# Interface edits in a 67-residue minibinder

The target is a Polymerase/histidinol phosphatase N-terminal domain-containing protein from Bacillota.

Target sequence: MNFIADLHTHTTASTHAYSTLQEMVEAAAQRGLEAIAITDHGVAMPGAPGRWYFHNLGVVPRYYKGVMVLRGQETNIIDYEGHTDQQADCVHDLDWLIASIHDECMPQGESPSPEKVTHLWEQVCRNPHVNVIGHCGLRRFAFDYERVIPQFGAAGKLVEINEGTFRSRPDSILNCRKIAALCKKYRVPVVVNSDAHFSTQVGCFPRAQQLLQELDFPEELVVNSSAEQLRAYLTKYTDVFRSFVSE

Starting binder: SAAEVDQEVIGIAQTPLFGAALSVAELREIRRSRRRRAAGLDPDDEDDDLDDADFTDEDDERYKAAR

Co-folded model of the target and the binder:
Amino acid sequence: MNFIADLHTHTTASTHAYSTLQEMVEAAAQRGLEAIAITDHGVAMPGAPGRWYFHNLGVVPRYYKGVMVLRGQETNIIDYEGHTDQQADCVHDLDWLIASIHDECMPQGESPSPEKVTHLWEQVCRNPHVNVIGHCGLRRFAFDYERVIPQFGAAGKLVEINEGTFRSRPDSILNCRKIAALCKKYRVPVVVNSDAHFSTQVGCFPRAQQLLQELDFPEELVVNSSAEQLRAYLTKYTDVFRSFVSE
Amino acid sequence: SAAEVDQEVIGIAQTPLFGAALSVAELREIRRSRRRRAAGLDPDDEDDDLDDADFTDEDDERYKAAR
Repeated sequence: MNFIADLHTHTTASTHAYSTLQEMVEAAAQRGLEAIAITDHGVAMPGAPGRWYFHNLGVVPRYYKGVMVLRGQETNIIDYEGHTDQQADCVHDLDWLIASIHDECMPQGESPSPEKVTHLWEQVCRNPHVNVIGHCGLRRFAFDYERVIPQFGAAGKLVEINEGTFRSRPDSILNCRKIAALCKKYRVPVVVNSDAHFSTQVGCFPRAQQLLQELDFPEELVVNSSAEQLRAYLTKYTDVFRSFVSE
Repeated sequence: SAAEVDQEVIGIAQTPLFGAALSVAELREIRRSRRRRAAGLDPDDEDDDLDDADFTDEDDERYKAAR
């Protein structure tokens, strides 16, 4: 299975990533990717860029060195009601939102439970700005996958198969496999992303690719496996092509 | 320059992601707007003198062929 895009990457604006935005796009170009999404952490993450960074992403060309650039954010979920740190006055400047749970952004005085995490993801389905369900296989934040995964599909959300999770959260791999198997079962589209924090990681999905091969995962359910599928998703759920005509 | 704009728009038309998403009419509009911007004109004003005469049937065929 080939991948033509990497739709989850971080830059030096997320202070624990070490390549500039331009370096990330150039790495995508060098790999022959057709698209990259620049998705630095939302403001609740320690060391994240401030609102002006996201507000001004429109200066980044939509088409640069043969690569489509999505202006995005990895939006943090900040409670068990599914609220996020996306900012209403910036959200219209962004094309591509990933909603992710990070322990640092959740309420410190409240422990997760499967019931609470199930509820928050059901609330995220109601957020019209969220495109991607970010790395939802985390062991600590397990939920009722069979109940929620069909709802992600019905809400037009893409379930992320996140390469960074295999690298940094090996105890979550079994949950990632279970989630991918349920996406196959219920025919819920997925997106395979690197979660790159350095330019050499762009477009590299070896563990995610191996998982999908082991599951005999249908390529027609992998949105970034073809330009046709990615174009169809972007046309339906974003304004990137219409807005590009007037840029 | 106008030539650099033209070459970039052909490149856009050749990408599988953009080329099938944009019509020939939309590619024409991108070219017109960008040529006007490069010339220091209002990209949205179709009545300025850097004009539709530079956009020909041959240009339409180039975009169709590129797509």

All structures and binding verdicts here are computed predictions, not measurements.

## Trial 1

With P16->F, F18->M and I30->A, the binder's predicted affinity falls sharply. Originally, loop residue P16 rests on target E34, F18 in helix 2 sits among target R62, Y63, M68, F241 and F244, and I30 in helix 3 meets target F244 and V245. The variant cannot be placed reliably. Lost hydrophobic packing is a plausible cause.

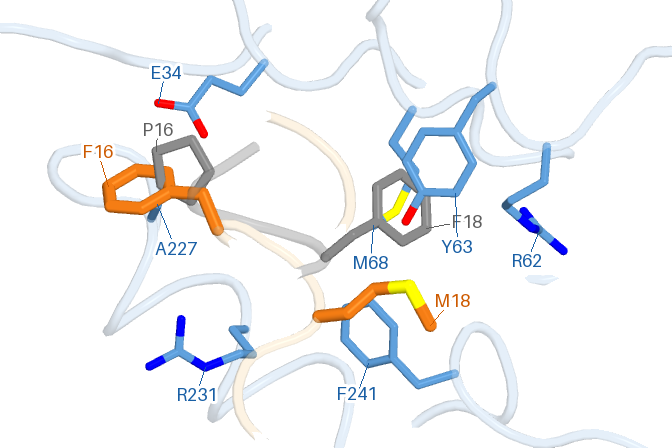
P16->F and F18->M, old side chains gray and new orange, with target residues including E34, Y63 and F241 in blue. Only one of the repeated predictions is pictured each time, with dashes for its possible hydrogen bonds; the discussion ignores those that don't recur across predictions.

## Trial 2

Relative to the starting design, T15->H makes the modelled interaction much stronger. At this loop position, threonine touches only target Y63. Histidine keeps that contact, lies against target E34 and hydrogen-bonds to the backbones of E34 and G66. Its polar ring probably spans a gap that threonine cannot. This variant becomes the current lead.

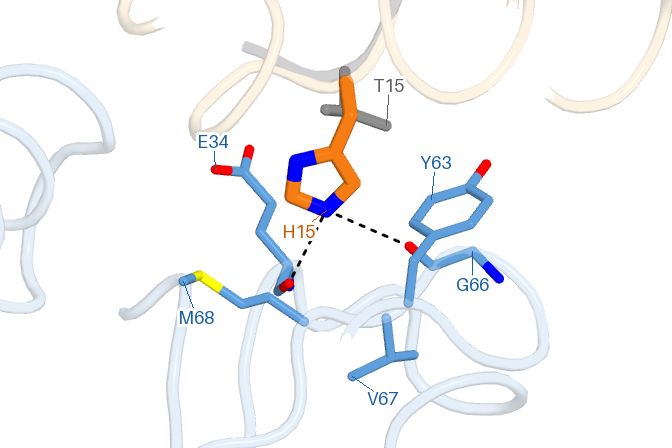
T15->H beside target E34, Y63 and G66.

## Trial 3

Introduced into the current lead, E8->Y produces essentially no change in predicted binding. Both side chains lean from helix 1 onto target Y63, so an aromatic ring apparently adds little. E8 stays.

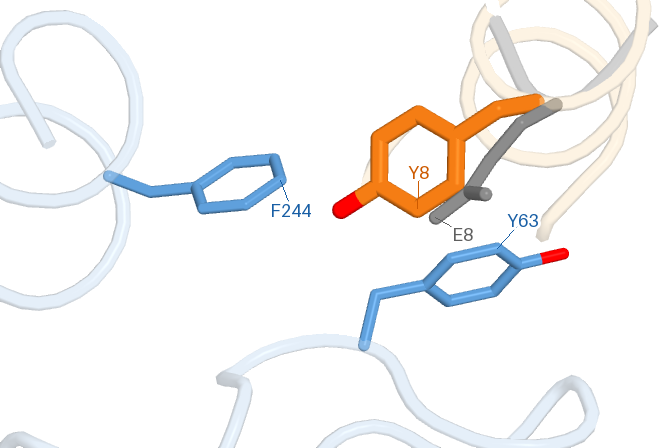
E8->Y with target Y63 and F244.

## Trial 4

The edits are P16->L and R34->L, and the computed verdict is destabilizing for binding. L16 adds a backbone hydrogen bond to target E34 and contact with target A227, while position 34 in helix 3 loses target F244. That loss, or a looser loop without proline, may outweigh the gains, including new hydrogen bonds from binder H15 and S33. Neither edit is kept.

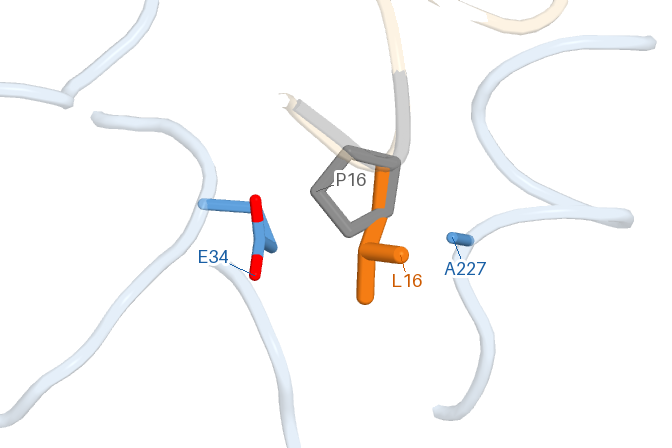
P16->L near target E34 and A227.

## Trial 5

With F18->L, A20->M and E26->R, predicted affinity falls. L18 loses target R62, M20 still meets target R231, and R26 adds a hydrogen bond to the target's R242 backbone. Elsewhere, binder L17 loses target F241, and binder R37 its hydrogen bond to target E247. These scattered losses may explain the decline, and the set is dropped.

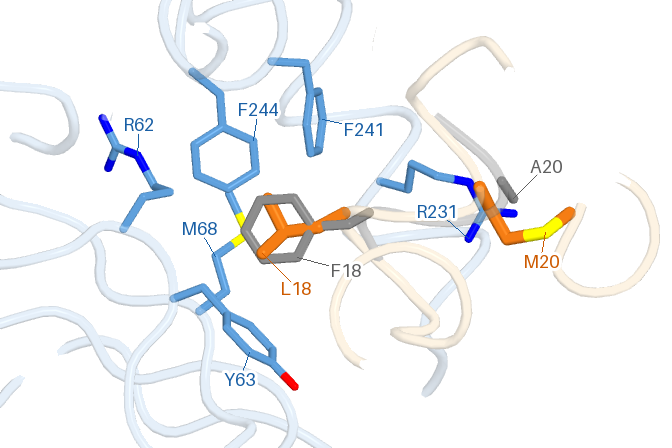
F18->L and A20->M with target R62, Y63, R231 and F241.

## Trial 6

Relative to the current lead, I12->M, H15->N and D60->L make the modelled interaction weaker. M12 retains target Y63 and F244, and position 60 in helix 4 has no lasting contact either way. N15 hydrogen-bonds to target E34 but lacks histidine's bonds to the target backbone, perhaps because it is shorter. None is carried forward.

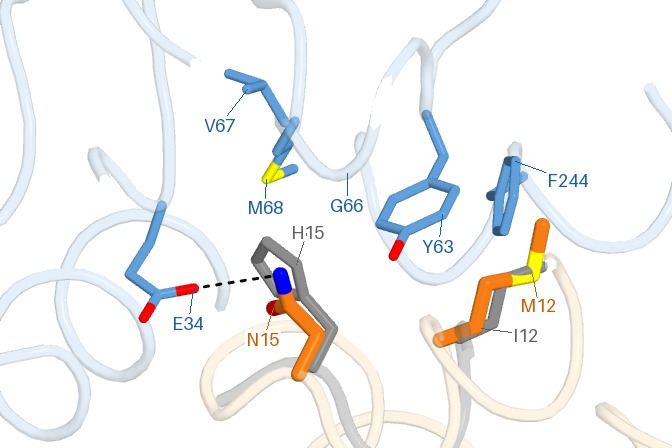
H15->N and I12->M with target E34, Y63, G66 and F244.

## Trial 7

Introduced together, S33->R and R34->K produce a predicted gain in binding. In helix 3, S33 only grazes target E247, whereas R33 lies along target S246 and hydrogen-bonds to the backbones of both. Arginine's reach and hydrogen-bond donors plausibly offset the losses: K34 leaves target F244, binder G11 loses its bond to target Y63, and binder L17 loses target F241. Both edits enter the current lead.

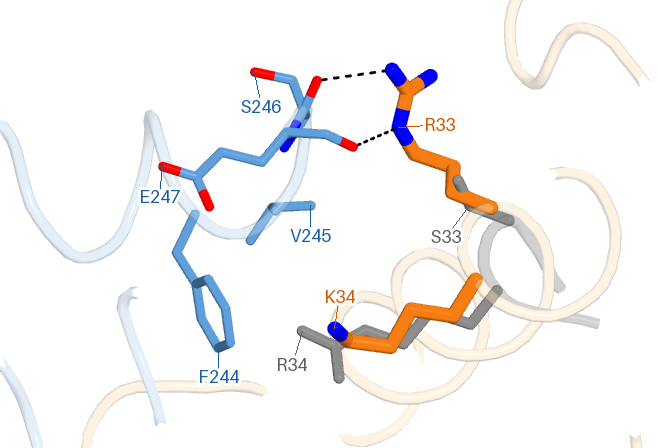
S33->R and R34->K beside target F244, V245, S246 and E247.

## Trial 8

The edit is F18->L alone, and the computed verdict is neutral for binding. Leucine gives up target R62 but keeps Y63, M68, F241 and F244, suggesting that this patch needs hydrophobic bulk more than an aromatic ring. The current lead is unchanged.

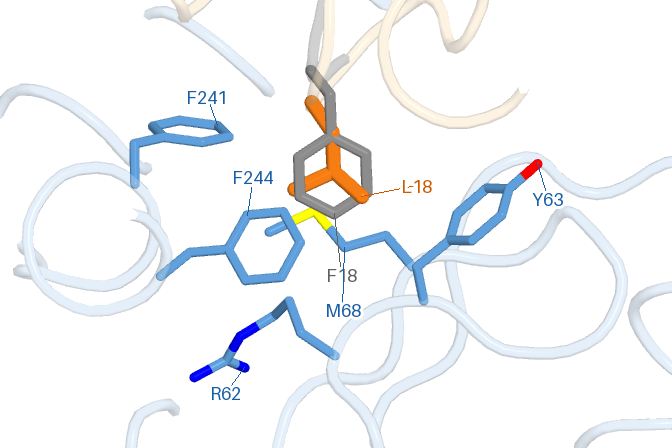
F18->L among target R62, Y63, M68, F241 and F244.

## Trial 9

With L17->D and F18->V, expected affinity falls steeply, and no dependable binding position emerges. In the current lead, L17 of helix 2 nestles against target E34, M68, A227, L230 and R231. Aspartate would bury a charge there, while valine may underfill the neighbouring patch. Both are discarded.

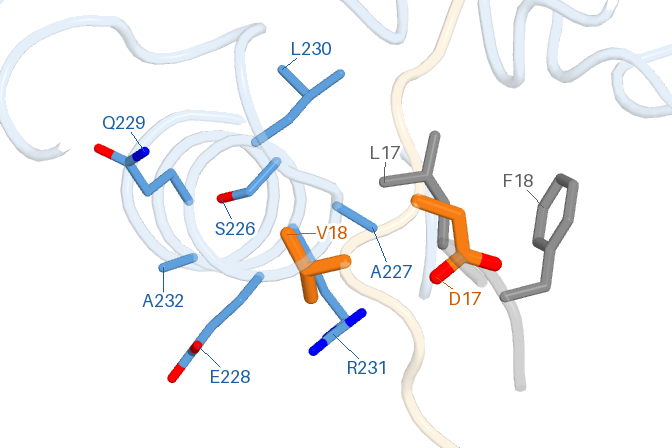
L17->D and F18->V overlaid on the earlier design's pose, with target A227, L230 and R231.

## Trial 10

Relative to the current lead, I12->F makes the predicted interaction much weaker. F12 still meets target Y63 and F244, but binder E8 loses Y63. The larger ring may displace helix 1, although the contacts hardly explain so large a drop. I12 stays.

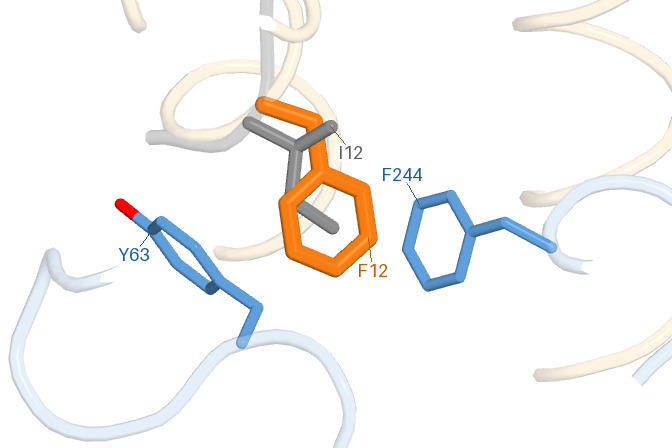
I12->F with target Y63 and F244.

## Trial 11

Introduced into the current lead, F18->L, E46->A and D60->L produce a gain in modelled binding. L18 again loses only target R62, and binder L22 picks up target F241. Loop position 46 and helix 4 position 60 have no persistent target contact before or after. Since F18->L alone is neutral, removing negative charges may help indirectly, but the contacts leave this unsettled. All three are carried forward.

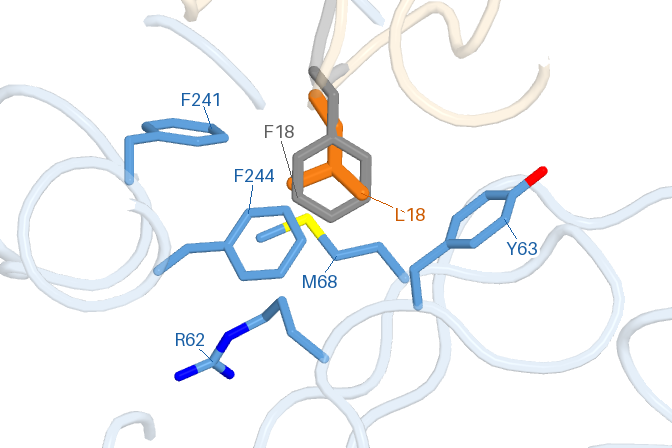
F18->L with target R62, Y63, M68, F241 and F244.

## Trial 12

The edit is A38->L, and the computed verdict is neutral for binding. Neither side chain engages the target from this helix 3 position, so the extra bulk presumably goes unused. A38 stays.

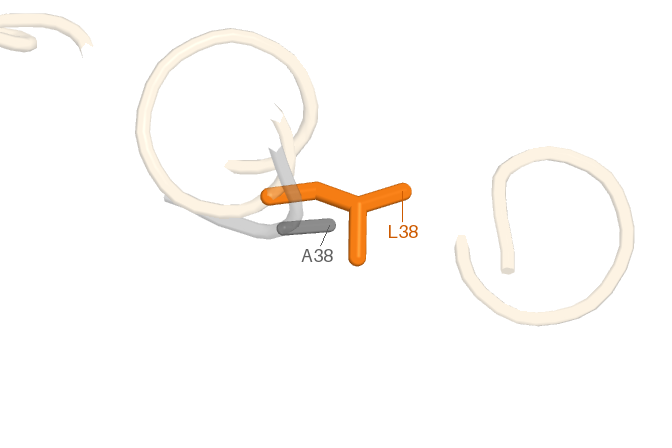
A38->L, with no target residue near enough to draw.

## Trial 13

With L18->E and R37->Q, predicted affinity falls sharply, and the binder's placement becomes uncertain. Glutamate would put a charge among target Y63, M68, F241 and F244, and glutamine may not reach the target E247 backbone as R37 does. Either could contribute, and neither is kept.

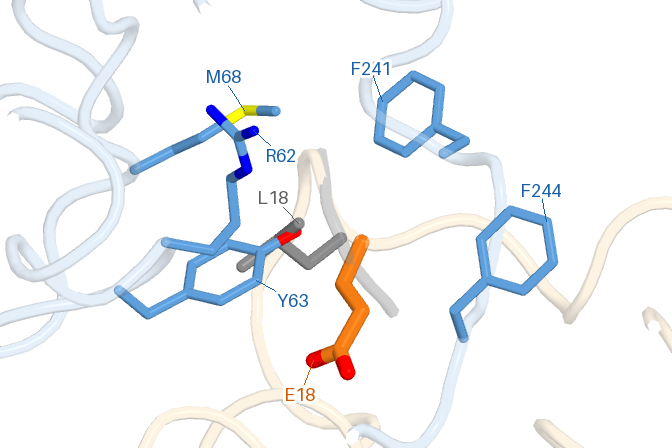
L18->E among target Y63, M68, F241 and F244.

## Trial 14

Relative to the current lead, G11->F, H15->Q and A21->I make the modelled interaction far weaker, leaving no trustworthy complex. Binder G11 bonds to target Y63 through its backbone, and binder A21 fits against target R231 and F241, so larger residues may crowd both sites. Glutamine may also miss histidine's hydrogen bonds. The current lead stands.

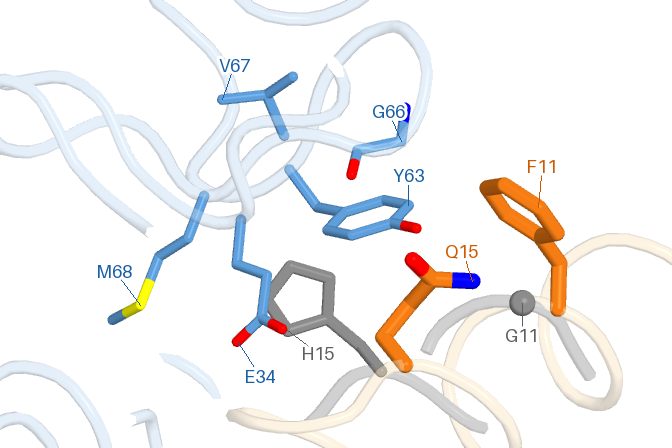
H15->Q and G11->F near target E34, Y63 and G66.

## Trial 15

Introduced together, P16->A, L18->P and L22->F produce a large loss in predicted binding, with no settled arrangement on the target. Proline probably distorts helix 2, alanine may loosen the preceding loop, and phenylalanine may crowd target F241 and F244 where loop residue L22 sits. The set is dropped.

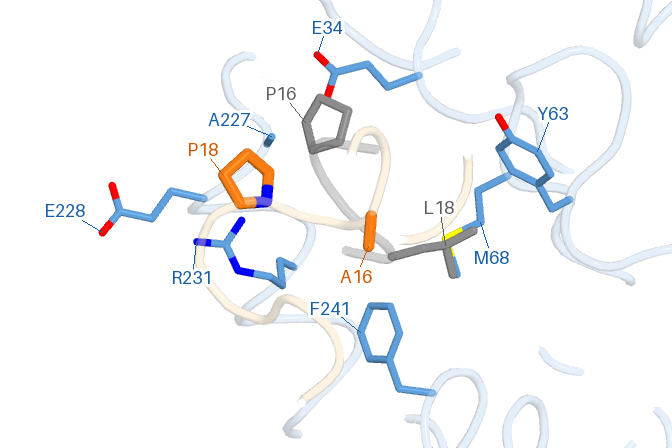
L18->P and P16->A overlaid on the earlier design's pose, with target E34, Y63, M68 and R231.

## What the predictions favor

The best design comes from trial 11 and carries T15->H, F18->L, S33->R, R34->K, E46->A and D60->L. Its interface is confidently modelled, and its predicted binding far exceeds the starting design's.

Final binder: SAAEVDQEVIGIAQHPLLGAALSVAELREIRRRKRRRAAGLDPDDADDDLDDADFTDEDLERYKAAR

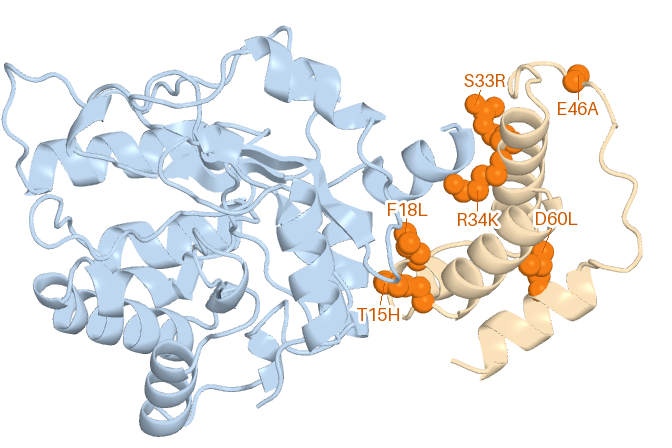
The final complex, target pale blue and binder pale orange, with side chains that differ from the start as orange spheres.

The predictions favor a hydrophobic centre of binder I12, L17, L18, L22 and I30, covering target Y63, M68, L230, F241, F244 and V245. Position 18 accepts leucine or phenylalanine. Around this centre, they favor polar side chains that reach the target backbone: most clearly binder H15 for target E34 and G66, and probably binder R33 and R37 for the target's S246 and E247 end.

They disfavor phenylalanine at binder position 12. Combined edits also suggest avoiding negative charge at 17 or 18, proline at 18, bulk at 11 and 21, and replacement of P16, though none of these is tested alone.